The nanobody covers a patch of a Pseudomonadota acylneuraminate cytidylyltransferase where β-strands meet the ends of two helices and their adjoining loops. This surface offers exposed backbone, several charged side chains and a cluster of aromatic and aliphatic residues.

Target sequence: MRIDAIVLARGGSKGIPNKNLEIVNGKPLIFWTIEQLKCCERINDIWVSSDSDEILDYSARHETQTIKRPGQLANDRASSESAWLHAVDYIEQSFQIKTNLIVAPQVTSPIRSNDDFTNAINHFLNEKADSLLSVMKLNDYFIWENKNSQFQPINYNFKNRALRQNIPHTYLENGSIYIFKTTILREHNNRLGGKITFYCMDKYKQFQIDETEDIKLCEAIMEKYQ

Starting nanobody: QVQLVESGGGSVQAGGSLRLSCAASGNTSSIYTMGWFRQGPGKEREGVASIQRISGRTYYTDSVKGRFTISQDNAKNTIYLQMNSLKPEDTAMYFCAGAREPSRHALRPEVYNYWGRGTQVTVSS

Predicted structure:
Amino acid sequence: MRIDAIVLARGGSKGIPNKNLEIVNGKPLIFWTIEQLKCCERINDIWVSSDSDEILDYSARHETQTIKRPGQLANDRASSESAWLHAVDYIEQSFQIKTNLIVAPQVTSPIRSNDDFTNAINHFLNEKADSLLSVMKLNDYFIWENKNSQFQPINYNFKNRALRQNIPHTYLENGSIYIFKTTILREHNNRLGGKITFYCMDKYKQFQIDETEDIKLCEAIMEKYQ
Amino acid sequence: QVQLVESGGGSVQAGGSLRLSCAASGNTSSIYTMGWFRQGPGKEREGVASIQRISGRTYYTDSVKGRFTISQDNAKNTIYLQMNSLKPEDTAMYFCAGAREPSRHALRPEVYNYWGRGTQVTVSS
Repeated sequence: MRIDAIVLARGGSKGIPNKNLEIVNGKPLIFWTIEQLKCCERINDIWVSSDSDEILDYSARHETQTIKRPGQLANDRASSESAWLHAVDYIEQSFQIKTNLIVAPQVTSPIRSNDDFTNAINHFLNEKADSLLSVMKLNDYFIWENKNSQFQPINYNFKNRALRQNIPHTYLENGSIYIFKTTILREHNNRLGGKITFYCMDKYKQFQIDETEDIKLCEAIMEKYQ
Repeated sequence: QVQLVESGGGSVQAGGSLRLSCAASGNTSSIYTMGWFRQGPGKEREGVASIQRISGRTYYTDSVKGRFTISQDNAKNTIYLQMNSLKPEDTAMYFCAGAREPSRHALRPEVYNYWGRGTQVTVSS
């Protein structure tokens, strides 16, 4: 059974120019995801999909396979699923093989332990899952929504706070790790389907880099926990 | 059916050079990675260098980096191992191998499907 990691890393970005190559904690952002994937022995190969030759050249120098992504699959309107489908098609056609499990990490979530990919794969297999997402537990959070300019609670009754200890167990999808069967991606056009399971991660691992100010926050956390 | 035939082995003094060749024949379009492995007396087979046919990506074990160079001639379905600054510990039977699938574990013998018979390299002090 093949396990392939596919890292999506387009050249364009709005918040931080050239974000995937921006220096975070002394290394380009994409470096952290690539090195964490390398720590997982069960991953047969690591593929970087990008429209940017600069990102592909960097990735090739760091022991990954590269996939040139068409520009129409790398713009602001293209879904991640379309990029994964393109990558899986490329891998299977170019090498005359069948992919099985896809490990799909988010480059903008650089905060992971070296064992997180191994542990997520083992959990996926032990649960006999078809897809997996990484999450953070939200047990003690009071959640509100704004619906048509009306602010109302989602998960509790603020008029009777004595019931707050009965708040349902909830989870935040943090975007850091996805694992799915190729069949789920093809049949559902979605990273999630079939039997879905969660990989629970520590709260400090939820932070992402979207804007310049996020860099300093993530660096502080990485220095403390890495 | 794939056959791999090594050549270029022999004896050389320490500090010398040798160039190994491995010619592939048969259904060679099914091979995506080719590599060199070696086995010394009483030792397990170890990866030395490998090259992916399409991308040209190469892998080297640490003990040969800077001294050995793997290369390929895809028109001849042949790979080469240029071995410079040879040491007595490089003495081994050298095997050519081919793999049907890509893998980042390209120096591990278990990912290889086809094996040559080997060529002896002996480095005297």

The structures are computed models, and the effects on binding are computational predictions that have not been measured experimentally. Numbering runs sequentially along each chain and follows no antibody scheme. Each design is compared with its parent, the best design up to that point.

The first design combines Arg57Met in CDR2 with Pro102Leu in CDR3 and is strongly disfavored by the calculation. In the parent, Arg57 forms a salt bridge with target Asp45 and hydrogen bonds to the backbone of target Glu63 and Thr64, while Pro102 rests against target Trp47, Phe95 and Ile97. The variant cannot be placed reliably, and the two effects cannot be separated.

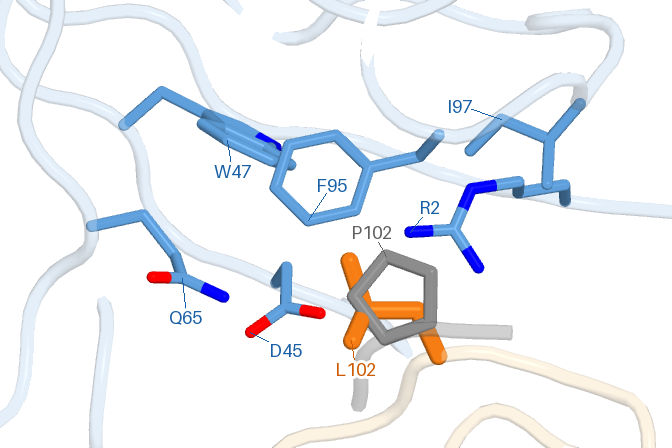
Pro102Leu beside target Arg2, Trp47, Phe95 and Ile97, with the old side chain gray, the new one orange and target residues blue. The close-ups each come from a single predicted structure, whose polar contacts are dashed; the text goes by what most predictions agree on, which may be fewer bonds.

Tyr32Met in CDR1 with Glu101Leu in CDR3 is predicted to be harmful. Methionine keeps the tyrosine's contact with target Phe95, and leucine keeps the glutamate's contact with target Ile97. However, the salt bridge from Glu101 to target Arg2 disappears, a plausible cost, and binder Pro102 loses its own contact with Ile97.

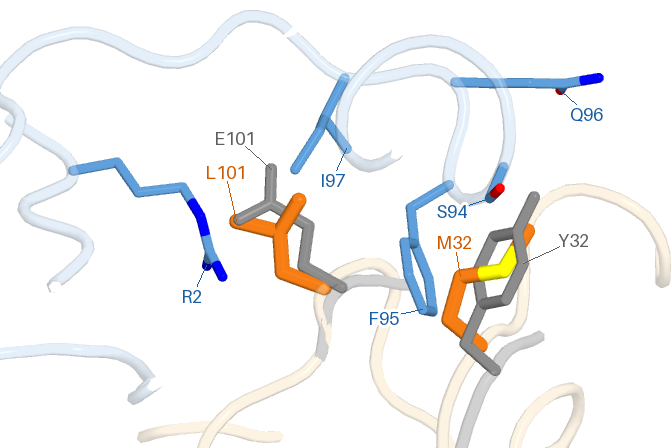
Tyr32Met and Glu101Leu with target Arg2, Phe95 and Ile97.

Ser103Val, in CDR3, is predicted to be very harmful. The serine hydrogen bonds to the backbone of target Asn44, on a strand. Valine has no hydroxyl and is branched, so it probably fits this close polar contact poorly, and the model finds no dependable binding mode.

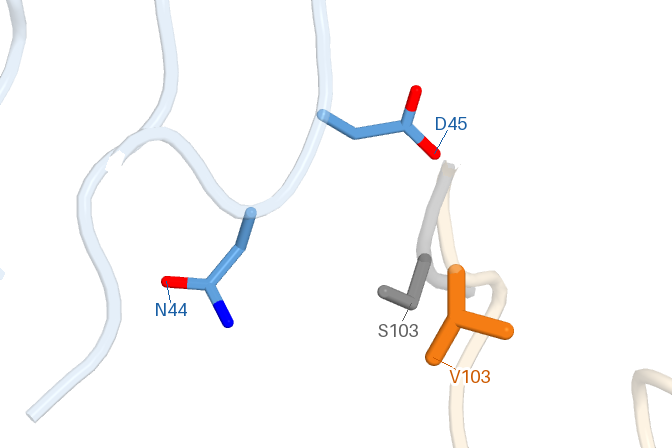
Ser103Val laid onto the parent's pose, beside target Asn44 and Asp45.

The CDR2 pair Gln52Arg and Ile54Gln is favored by the calculation, and this design becomes the parent. Arg52 retains the hydrogen bond to target Gln65. Ile54 only grazes target Ser94, and Gln54 has no consistent partner. Binder Arg57 meanwhile loses its hydrogen bonds to the target backbone, so the contacts do not explain the gain. Added positive charge near target Asp45 may help, but neither replacement is tested alone.

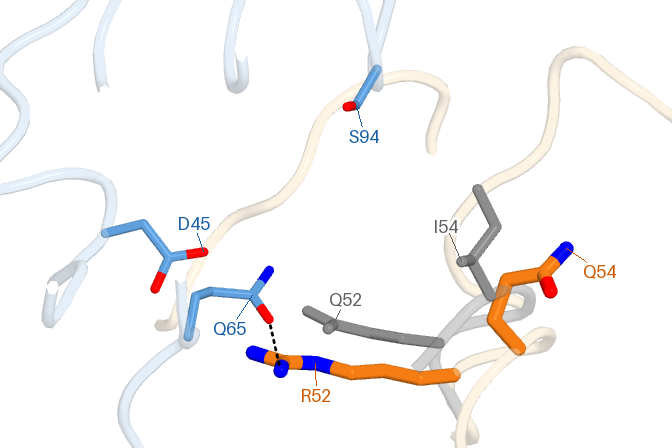
Gln52Arg and Ile54Gln with target Asp45, Gln65 and Ser94.

Ser103Pro with Arg104Leu is strongly disfavored. The parent's Arg104 is deeply engaged: its side chain hydrogen bonds to the backbone of target Lys38, Cys40 and Ile43, where a helix gives way to a loop, and its main chain pairs with that of target Asn44. Leucine cannot supply those side-chain bonds, and proline removes both the hydroxyl and the amide hydrogen of Ser103. Either change could explain why no reliable complex emerges.

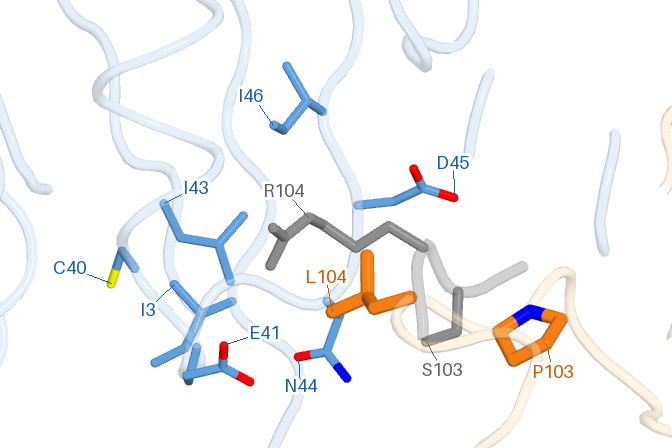
Ser103Pro and Arg104Leu laid onto the parent's pose, with target Cys40, Ile43, Asn44 and Asp45.

Pro102Tyr is predicted to do serious harm. Besides nestling in the hydrophobic cluster, the proline hydrogen bonds through its backbone to target Arg2. Tyrosine may be too large here, or may fail to hold the loop's shape, but its placement is too uncertain to tell.

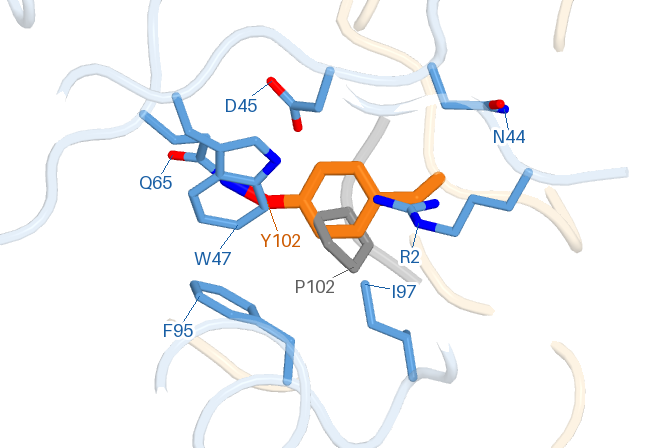
Pro102Tyr among target Arg2, Trp47, Phe95 and Ile97.

Arg57Asn is predicted to be helpful and is carried forward with Arg52 and Gln54. In the parent, Arg57 merely leans on target Glu63, and the shorter asparagine just brushes target Thr64 and Gln65. The gains appear elsewhere: binder Arg52, Gln54 and Pro102 now pack against target Gln65, Phe95 and Arg2, respectively, although binder Tyr32 loses a hydrogen bond to Gln65. Removing a long, underused side chain may let its neighbors settle closer.

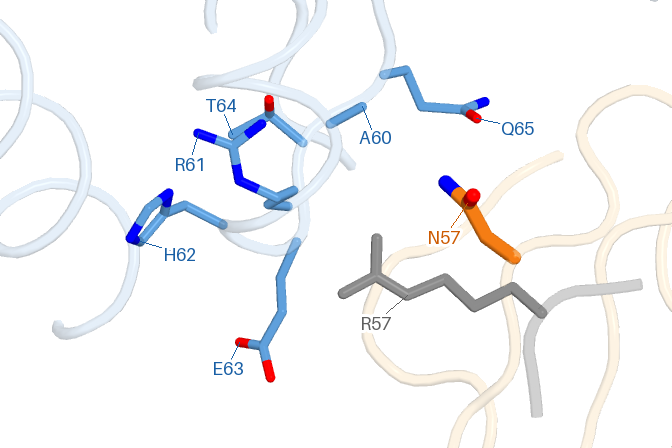
Arg57Asn beside target Glu63, Thr64 and Gln65.

On this new parent, Ser103Arg is heavily disfavored. Ser103 hydrogen bonds to the backbone of target Asn44 and, through its own backbone, to target Asp45. With arginine there is no trustworthy pose. Taken with the valine result, this suggests a need for a side chain that is both small and polar.

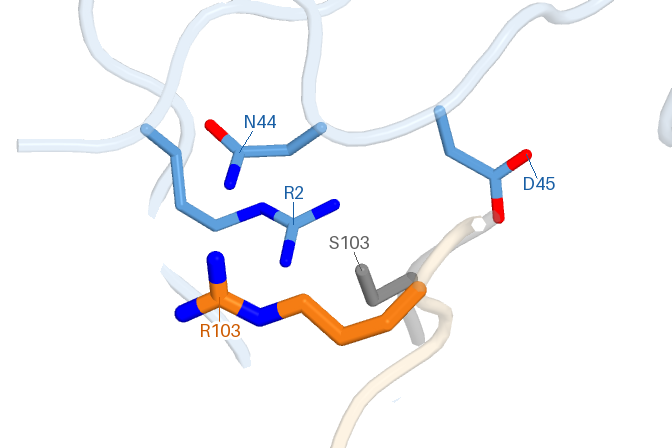
Ser103Arg with target Arg2, Asn44 and Asp45.

Arg52His is strongly disfavored by the calculation. By now Arg52 forms a salt bridge with target Asp45 and lies against target Gln65. Histidine hydrogen bonds to Gln65 but gives up the salt bridge, and the bond from binder Ser103 to Asp45 goes too. Shorter and mostly neutral, histidine is probably a poor partner for the aspartate.

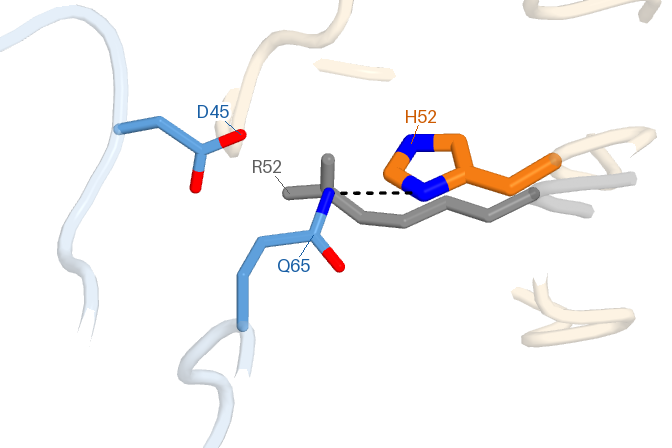
Arg52His with target Asp45 and Gln65.

Ser55Asn in CDR2, together with Pro102Ala, is predicted to be very harmful. Asn55 turns a glancing contact with target Gln65 into a hydrogen bond, and binder Tyr32 gains contact with target Gln96. Ala102 keeps the backbone bond to target Arg2 but none of the proline's packing, and binder Glu101, Ser103 and Arg104 each lose a contact. This loosening of CDR3 points to the alanine, though the pair does not isolate it.

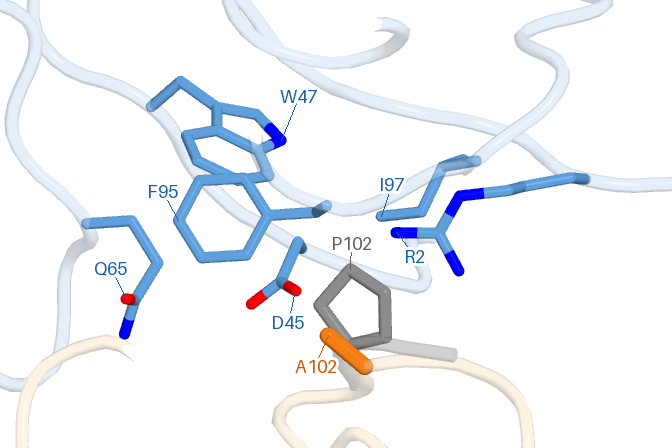
Pro102Ala with target Arg2, Trp47, Phe95 and Ile97.

His105Phe, in CDR3, is disfavored. The histidine lies against target Glu41 and hydrogen bonds to the backbone of both that residue and target Ile43. Phenylalanine preserves only the packing. Binder Ser103 also loses its bond to target Asn44, and binder Gln54 and Pro102 shed some packing, so a ring alone seems insufficient.

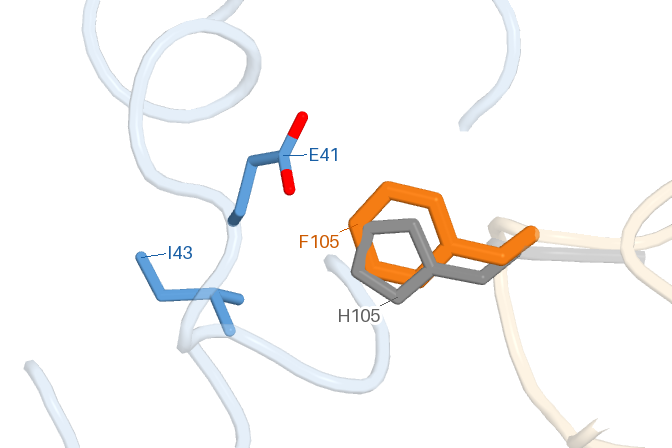
His105Phe beside target Glu41 and Ile43.

Glu101Arg is predicted to be severely harmful. The glutamate pairs with target Arg2 and touches target Ile97, whereas the variant has no well-defined position on the target. Repulsion between the two arginines is a likely contributor.

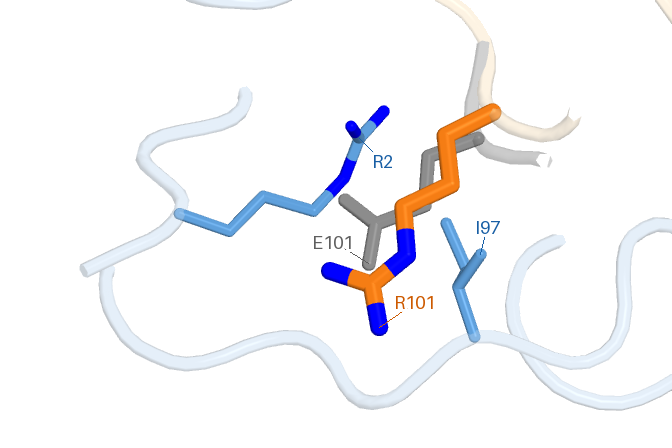
Glu101Arg with target Arg2 and Ile97.

Next comes His105Arg, which the calculation strongly disfavors. Arginine still bonds to the backbone of target Glu41, but loses the packing there and the bond to target Ile43, while binder Pro102 stops packing against target Arg2. A long, flexible donor apparently cannot reproduce the geometry of the imidazole.

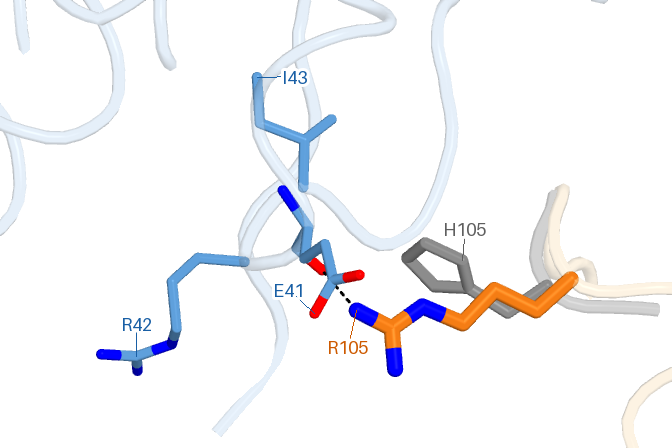
His105Arg beside target Glu41, Arg42 and Ile43.

For His105Gly, the predicted harm is large. Glycine removes the side chain that engages target Glu41 and Ile43 and may also make CDR3 more flexible. The model settles on no convincing complex.

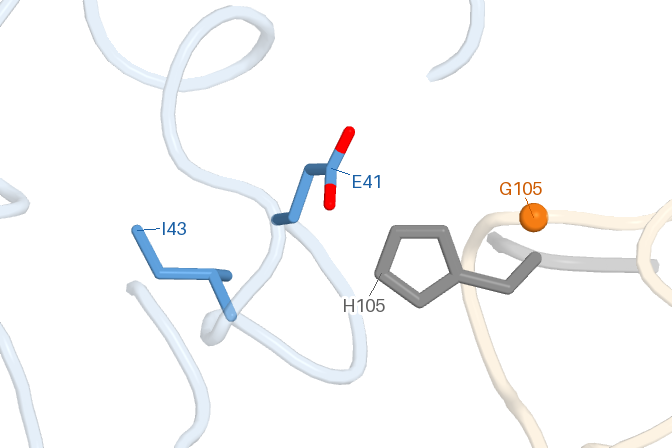
His105Gly with target Glu41 and Ile43.

Glu101Ile is sharply disfavored by the calculation. Isoleucine still touches target Ile97 but cannot pair with target Arg2, and binder Gln54 and Pro102 both lose packing. As with leucine earlier, hydrophobic contact does not appear to make up for the missing charge.

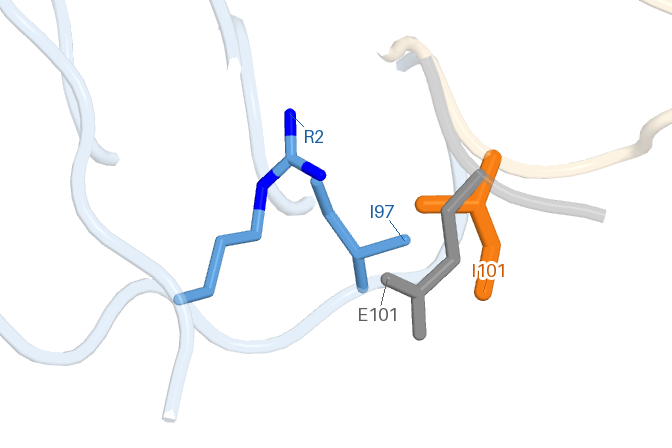
Glu101Ile beside target Arg2 and Ile97.

Tyr32Leu with Arg108Gln in CDR3 is predicted to be harmless but no improvement, so the parent stays. Leucine takes over the contact with target Phe95, while glutamine trades a salt bridge with target Glu41 for a faint touch. Neither the aromatic ring nor this salt bridge seems essential, unless the two effects cancel.

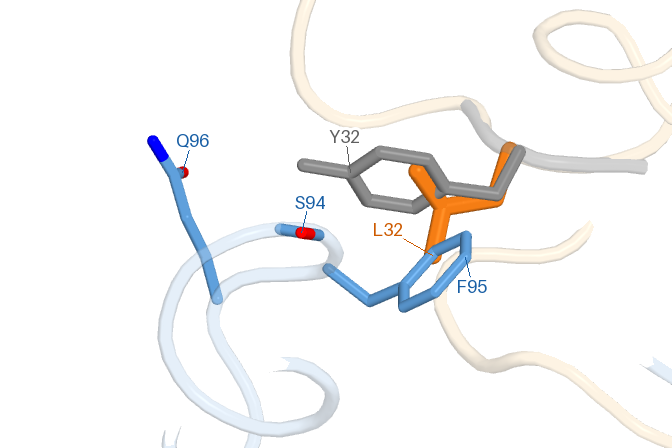
Tyr32Leu with target Ser94, Phe95 and Gln96.

The best design overall carries Gln52Arg, Ile54Gln and Arg57Asn. It is strongly favored over the starting nanobody, and its interface is modeled with confidence.

Final sequence: QVQLVESGGGSVQAGGSLRLSCAASGNTSSIYTMGWFRQGPGKEREGVASIRRQSGNTYYTDSVKGRFTISQDNAKNTIYLQMNSLKPEDTAMYFCAGAREPSRHALRPEVYNYWGRGTQVTVSS

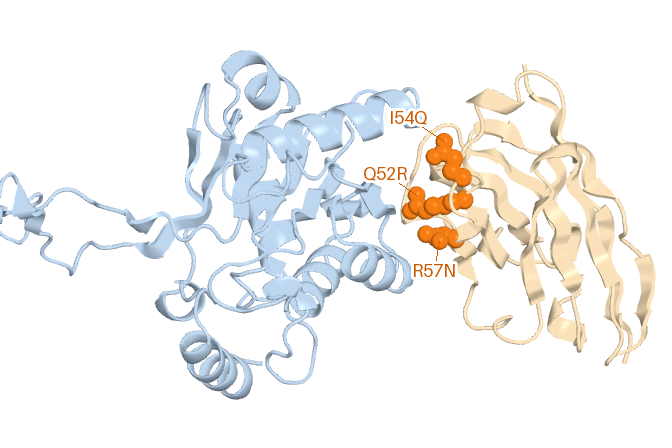
The final complex, with the target pale blue, the binder pale orange and the side chains from Gln52Arg, Ile54Gln and Arg57Asn as orange spheres.

Against this target, the predictions favor an interface carried by binder residues 101 to 105. They prefer an acid at 101 facing target Arg2, proline at 102 against target Trp47, Phe95 and Ile97, and a small hydroxyl side chain at 103 beside the strand. Arginine at 104 and histidine at 105 supply hydrogen bonds to the target's exposed backbone, although the case for Arg104 rests on its contacts and a paired replacement.

In CDR2, the favored combination is arginine at 52, reaching target Asp45, with neutral amides at 54 and 57. Binder positions 32 and 108 look more tolerant, with either tyrosine or leucine at 32 covering target Phe95. The changes to avoid, by these predictions, are removing or reversing the charge at 101, exchanging the proline at 102, enlarging 103, putting histidine at 52, and giving up the side-chain hydrogen bonds of 104 and 105.